# Designing a minibinder for a GyrI-like protein

The target is a GyrI-like domain-containing protein from Paludibaculum.

Target sequence: MAKLNCSKKPTIVEIPATHYLSIAGHGQPGGPEFQDAIGALYPMVYTIKMTRKFSGRETFPVAPLESVYTAITDWQLLMPVPAAIGKQEVRQTAAQLIGKGKTETVQRVELVTRREGRCLQALHVGPYDQVAETIAVLKQHADANGLELVGPHHEIYLSDPRRTAPEKLKTVVRYPVKKASAPVQLA

Starting binder: DDDMSDEEKEAYKERYKGLASAISLASGISYEDMKDMLEDIFDEVKATTGDKEERRKKFRQVYQMFRDTFDFEDYNEELREVLERYMR

Predicted complex (target, then binder):
């Protein structure tokens, strides 16, 4: 699993075009649709990886789970994949899994490309339910540096919560940014 | 100048309330998924390799690739039984 170079100190990064297997949904994070989506995404990624590995094709490390929240209950789950993975391969993998008894949720997994560009990010260390503290740090840093956070935040879950105590969980919190407008001077 | 109100902070806390459990329960690869993948690859080896000794060699190679890829200490016996079934 590739390690992201991210510290608790807010940092500007340039995020290149990134390719993902993705599944979007609605509802409370942690709820049934969210769990179904995670449970579809991982078998899809691993099946593609192992099929390539067996056939001697170029493989890839399985990257951490990511999420983007576009509204309070609108989310997109993402796992990075190489650009070489094509739509036919994804569709064939979904069909294979359905043939083995997986639910139709795997058919909702799709290939997407995201181009976040210039971003501000920081590492959140601690329980997921304290992420607001890191968001506040990012907002304060953006304000102090003439930046505006644009778009919804993006999270990358670097730690496995099954094997990591809540206070040691590591999560990247990232926002695309743009230059803030100059303050309006009033008479 | 805290841009985030106490109400917003509580909304974020509520959003994430079940996230660790959901990731813990649903992330990664399950035993059933590992078994299904292993069997699919073994079935392909069986279908494409006529020589029995060459099939056995490939089964061991595939099994070792699974061991190298997955931490499946909890399923060692179960997955070894799958290998043994195909090796017969």
């Amino acid at each position: 699993m590739a390690k992201l170079n991210c510290s608790k100190k807010p940092t500007i990064v340039e995020i290149p075009a990134t390719h993902y297997l993705s599944i979007a949904g609605h509802g409370q994070p942690g709820g049934p649709e969210f769990q179904d989506a995670i449970g579809a995404l991982y078998p899809m990624v691993y099946t593609i990886k192992m099929t390539r590995k067996f056939s001697g094709r170029e493989t890839f490390p399985v990257a951490p789970l990511e999420s983007v929240y576009t509204a309070i209950t609108d989310w997109q789950l993402l796992m990075p994949v190489p650009a070489a993975i094509g739509k036919q391969e994804v569709r064939q993998t979904a069909a294979q899994l359905i043939g083995k008894g997986k639910t139709e949720t795997v058919q909702r997994v799709e290939l997407v490309t995201r181009r976040e560009g210039r971003c501000l990010q920081a590492l959140h260390v601690g329980p997921y339910d304290q992420v607001a503290e890191t968001i506040a740090v990012l907002k304060q840093h953006a304000d102090a540096n003439g930046l505006e956070l644009v778009g919804p935040h993006h999270e990358i879950y670097l730690s496995d919560p099954r094997r990591t105590a809540p206070e040691k969980l590591k999560t990247v919190v990232r926002y695309p940014v743009k230059k803030a407008s100059a303050p309006v001077q009033l008479a | 100048d805290d841009d985030m109100s106490d109400e917003e902070k509580e909304a974020y806390k509520e959003r994430y309330k079940g996230l660790a459990s959901a990731i813990s329960l649903a992330s990664g690869i399950s035993y059933e998924d590992m078994k299904d993948m292993l069997e699919d690859i073994f079935d392909e080896v069986k279908a494409t390799t006529g020589d029995k000794e060459e099939r056995r060699k490939k089964f061991r190679q595939v099994y070792q690739m699974f061991r190298d890829t997955f931490d499946f200490e909890d399923y060692n016996e179960e997955l070894r039984e799958v290998l043994e079934r195909y090796m017969r």

Every structure here is computed, and every verdict on binding is a prediction drawn from a modeled interface, with nothing measured.

1. What happens when the binder's S24 becomes aspartate? S24→D is expected to hurt. In the starting design, our first template, this serine in helix 1 rests against the target's R162. An acid beside an arginine sounds attractive, but the mutant has no reliable bound pose, so the contacts cannot say why it falls short.

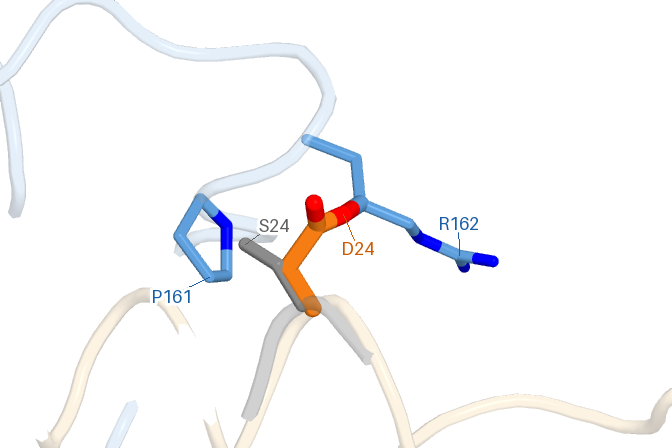
S24→D near the target's P161 and R162, with the old side chain in gray, the new one in orange and target residues in blue. The close-ups each come from a single predicted structure, whose polar contacts are dashed; some don't hold up in repeat predictions, and the text doesn't count them.

2. How does a tyrosine fare at binder position 19? L19→Y is expected to hurt badly. The leucine, on helix 1, nestles against the target's aromatic F34, Y128 and Y157. The mutant cannot be placed with confidence, but a rigid ring with a polar tip may be a poor fit for this greasy spot.

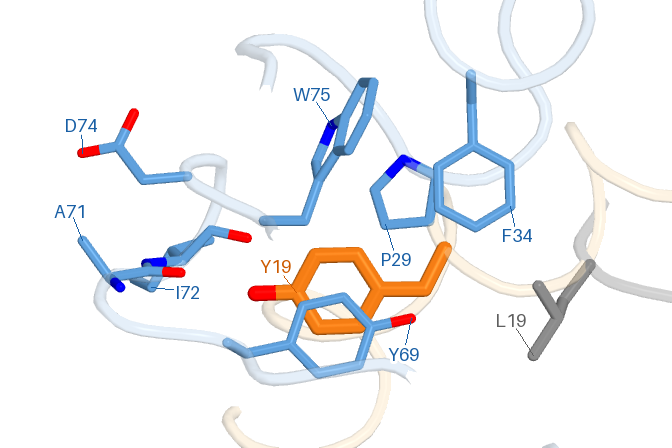
L19→Y, laid onto the template's pose, with the target's P29, F34, Y69 and W75.

3. What about neighboring aspartates in helix 1? E14→D with R15→D is expected to do a great deal of harm. The binder's E14 only grazes the target's Q28, while R15 lies against the target's P29 and Y69. No trustworthy pose emerges. Aspartate is short and a poor helix former, so lost packing or a weakened helix could be responsible, and neither change can be singled out.

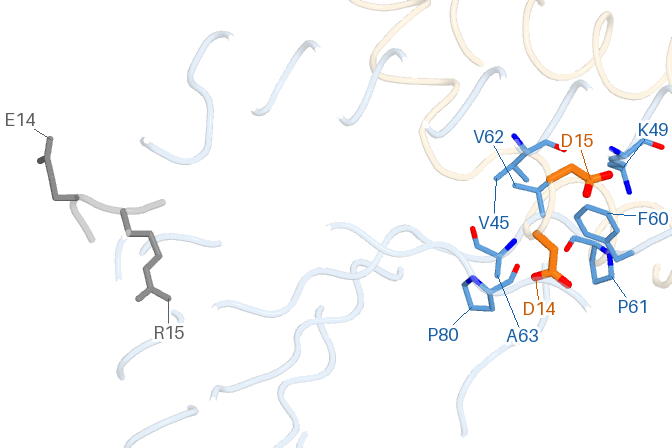
E14→D and R15→D, laid onto the template's pose, with target residues including V45, K49, F60 and V62.

4. How does helix 2 take a phenylalanine and an alanine? Together, M37→F and D40→A are expected to hurt. The binder's M37 spans the target's Y46, T47 and M50, whereas the ring reaches only M50. The binder's D40 hydrogen-bonds to the target's Q96 and forms a salt bridge with K100, and alanine keeps no steady contact. Either loss could account for the result.

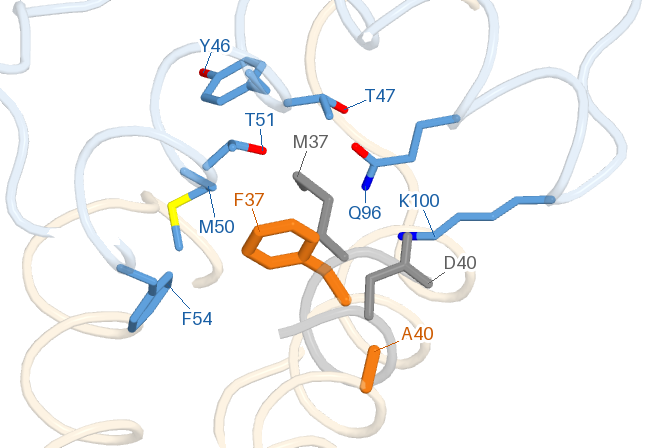
M37→F and D40→A with the target's Y46, T47, M50, Q96 and K100.

5. What if the binder's Y16 and L19 change together? Y16→I with L19→N is expected to weaken binding. Y16 sits among the target's Y128, D129, V131 and E155, and hydrogen-bonds to H153 and E155. Isoleucine's side chain cannot make such bonds, and asparagine puts a polar group where leucine meets aromatic rings. Both explanations are plausible, though the mutant's pose is too uncertain to check them.

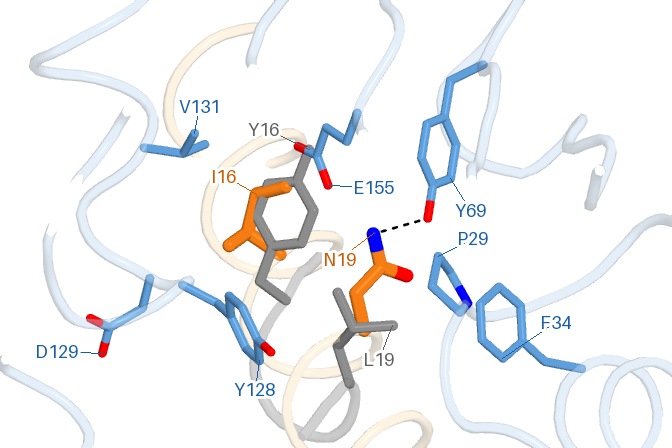
Y16→I and L19→N with target residues including F34, Y128, D129, V131 and E155.

6. What does a glutamate do in helix 3? T69→E is expected to help greatly. The binder's threonine touches the target's K49 and M50 and hydrogen-bonds to K53. Glutamate forms salt bridges with both lysines, stays against M50 and also reaches Y46. Its length and negative charge seem well matched to this positive patch. This mutant becomes the template.

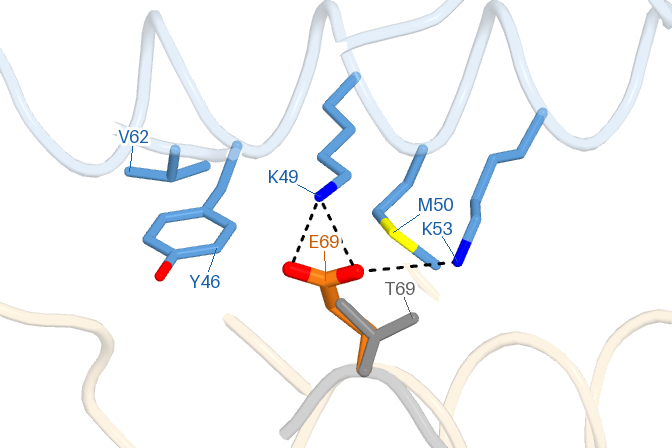
T69→E with the target's Y46, K49, M50 and K53.

7. How does leucine compare at the same binder position? E69→L is expected to hurt severely. Leucine still touches the target's K49 and M50, but the salt bridges and the contact with Y46 disappear. Farther off, a backbone hydrogen bond between the binder's S27 and the target's R162 is also lost. Hydrophobic packing apparently cannot replace the charge pairing.

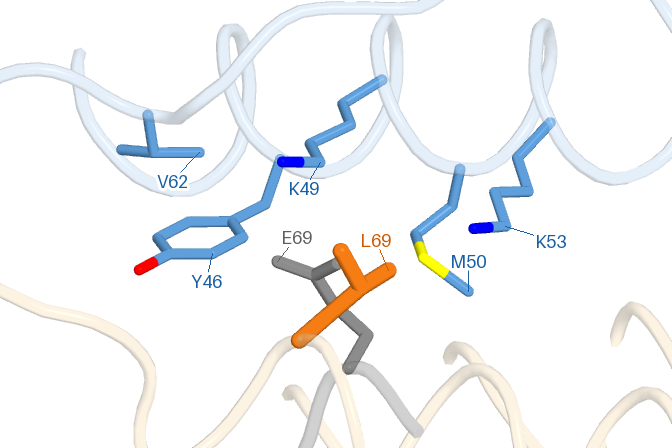
E69→L with the target's Y46, K49, M50 and K53.

8. And methionine there, alongside a threonine near the binder's N-terminus? D2→T with E69→M is expected to hurt a lot. The binder's D2 merely brushes the target's Q140, and threonine finds no lasting partner. Methionine, like leucine, keeps the target's K49 and M50 but forms no salt bridges. That parallel points to the missing charge at 69, although D2→T may contribute.

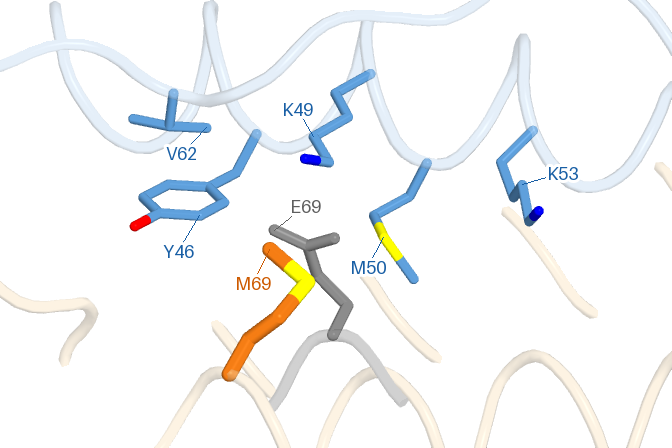
E69→M with the target's Y46, K49, M50 and K53.

9. Does it matter which positive residue sits at binder position 15? R15→K is expected to make little difference. Both residues lie against the target's P29 and share a backbone hydrogen bond with Q28. Lysine adds contacts with the target's Y69 and I72 without a clear gain. Either long, basic side chain seems to serve, and the template keeps arginine.

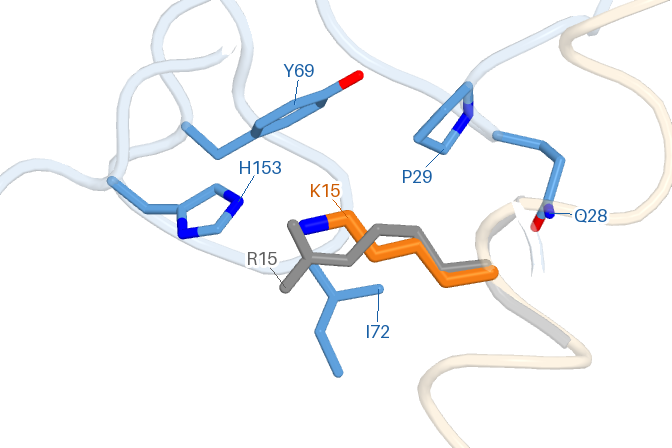
R15→K with the target's Q28, P29, Y69 and I72.

10. What comes of a lysine in helix 1 and a phenylalanine in helix 2? L25→K with I41→F is expected to help. Binder position 25 hardly reaches the target's Q35 before or after. At 41, isoleucine touches the target's M50 and F54, and the larger ring keeps both while adding T51. Fuller coverage of this largely hydrophobic patch is a likely reason, but neither change is tested alone. Both enter the template.

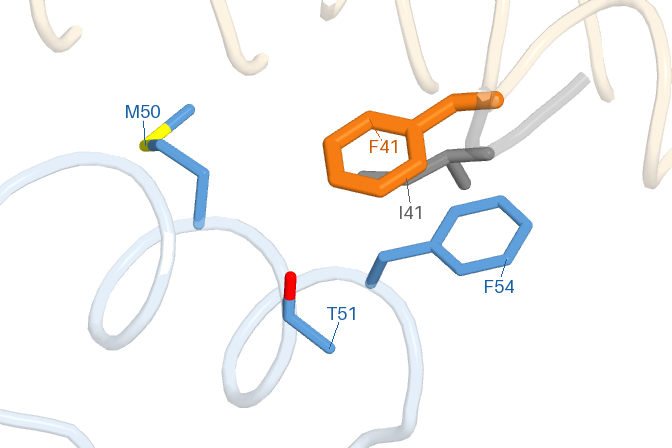
I41→F with the target's M50, T51 and F54.

11. What about leucine at binder position 15, plus proline in the loop after helix 1? R15→L with G28→P is expected to hurt. Leucine preserves arginine's contacts with the target's Q28, P29 and I72. The binder's G28 skims the target's Y42 and Y46, and proline settles against Y46. Elsewhere, the binder's Y16 loses its hydrogen bond to the target's H153. Proline may constrain the loop awkwardly, though losing arginine's charge could also matter.

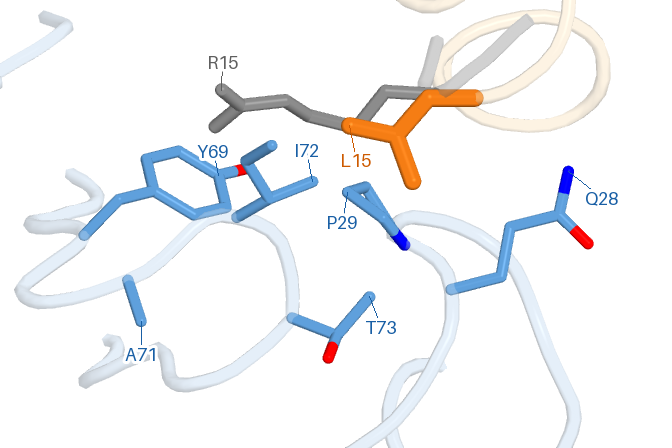
R15→L with the target's Q28, P29, Y69 and I72.

12. How does phenylalanine at binder position 37 fare by itself? M37→F is expected to hurt substantially. In this template, methionine contacts the target's T47 and M50. The ring keeps T47 and picks up Y46 but gives up M50. Here, as in mutant 4, a rigid ring seems to fit this surface less well than a flexible chain.

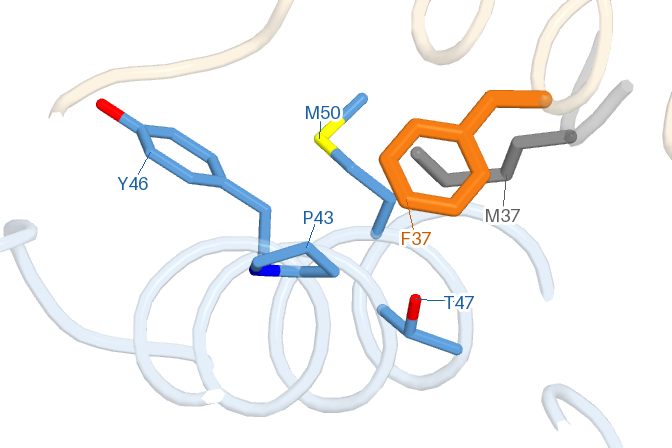
M37→F with the target's P43, Y46, T47 and M50.

13. What if the loop proline is paired with a glutamine in helix 3? G28→P with M65→Q is expected to be very damaging. Proline again meets the target's Y46. The binder's M65 lies against the target's M50, K53 and F54, and glutamine lets go of M50. Just before the loop, the binder's A26 loses the target's Q35. Proline is common to this mutant and mutant 11, which makes it a suspect without settling the matter.

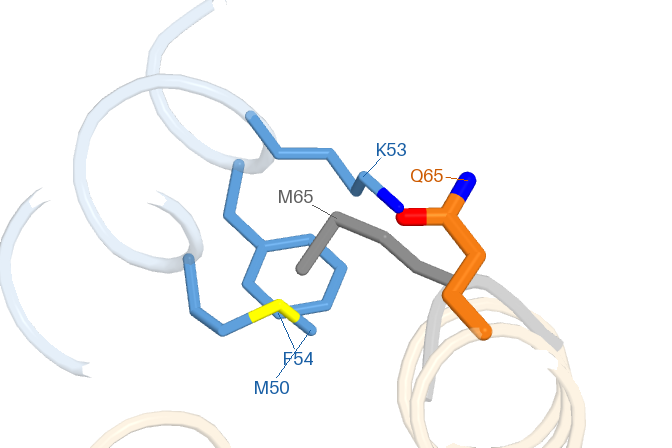
M65→Q with the target's M50, K53 and F54.

14. What does valine do at binder position 40? D40→V is expected to hurt sharply. Aspartate forms a salt bridge with the target's K100, while valine only rests against K100 and Q96. The binder's D43 takes up a bridge to K100, evidently without making up the difference. The lost charge probably matters, as it may with alanine in mutant 4, and valine's branched shape is also unfavorable in a helix.

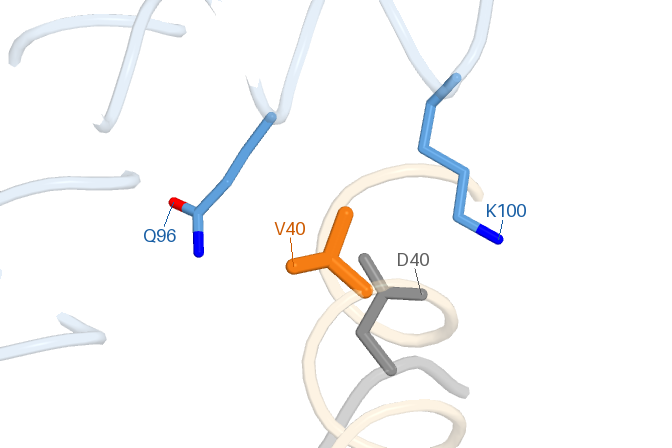
D40→V with the target's Q96 and K100.

15. What about the aspartate one turn earlier in helix 2? D36→A is expected to leave binding about the same. The binder's D36 touches the target's K100 without forming a salt bridge, and alanine scarcely reaches it. With D40 still paired to that lysine, D36 appears dispensable. The template is unchanged.

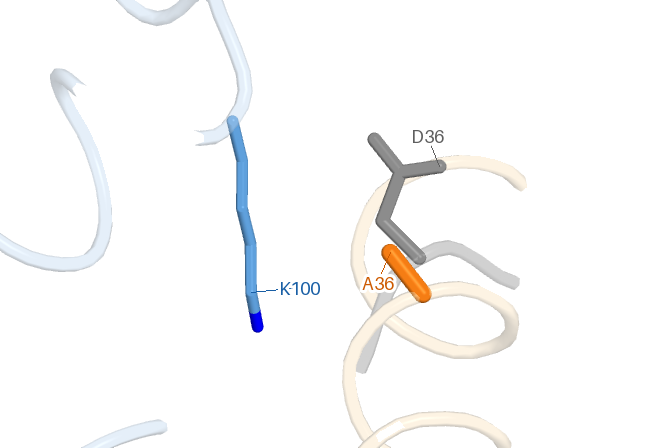
D36→A with the target's K100.

16. How does arginine compare with lysine at binder position 25? K25→R is expected to be roughly neutral. Both make only glancing contact with the target's Q35, so exchanging one positive side chain for another at this edge probably alters little. Lysine stays in the template.

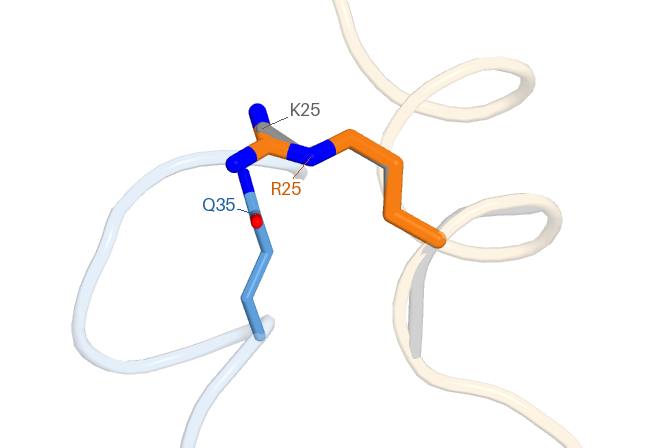
K25→R with the target's Q35.

17. What does glutamine at binder position 65 do alone? M65→Q is expected to have little effect. It keeps the target's K53 and loses M50 and F54, so methionine's hydrophobic contacts seem unnecessary here. This suggests that the large drop in mutant 13 comes from G28→P, either alone or in combination with glutamine. The template keeps methionine.

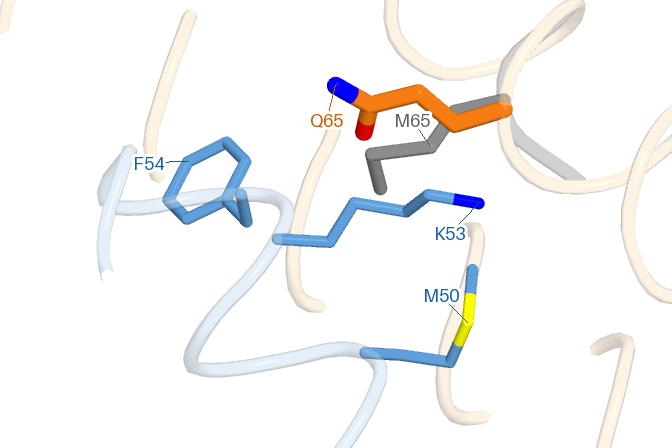
M65→Q with the target's M50, K53 and F54.

The best design is mutant 10, which carries L25→K, I41→F and T69→E. It has a confidently modeled interface and is predicted to bind far better than the starting design.

Final binder: DDDMSDEEKEAYKERYKGLASAISKASGISYEDMKDMLEDFFDEVKATTGDKEERRKKFRQVYQMFRDEFDFEDYNEELREVLERYMR

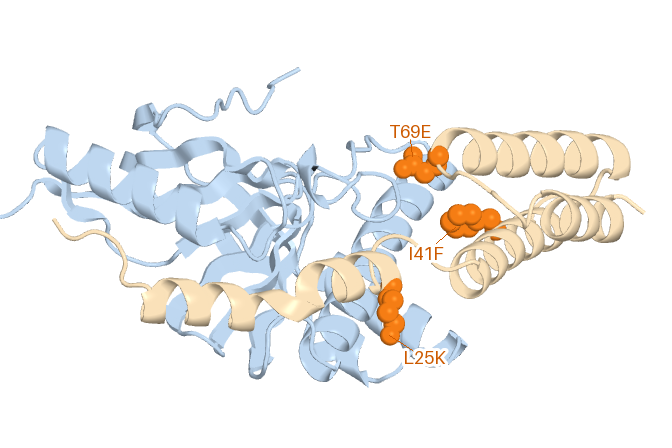
The final complex, with the target in pale blue, the binder in pale orange and the side chains that differ from the start as orange spheres.

So what does this target want from a binder? The predictions favor acids that form salt bridges with its lysines: glutamate at binder position 69 for the target's K49 and K53, and aspartate at 40 for K100. Every mutant that replaces either with an uncharged residue is expected to bind less well.

They also favor hydrophobic side chains of the right shape. On helix 2, that means flexible methionine at 37 against the target's T47 and M50, and probably phenylalanine at 41 against M50, T51 and F54. On helix 1, the modeled interface rests on leucine at 19 among the target's aromatic rings and tyrosine at 16 hydrogen-bonding to H153 and E155, though Y16 is only changed as part of a pair.

There is some freedom at the edges: binder positions 15 and 25 accept lysine or arginine, 36 accepts alanine and 65 accepts glutamine. The predictions argue against tyrosine at 19, phenylalanine at 37, aspartate at 24, paired aspartates at 14 and 15 and, less directly, proline in place of the loop's G28.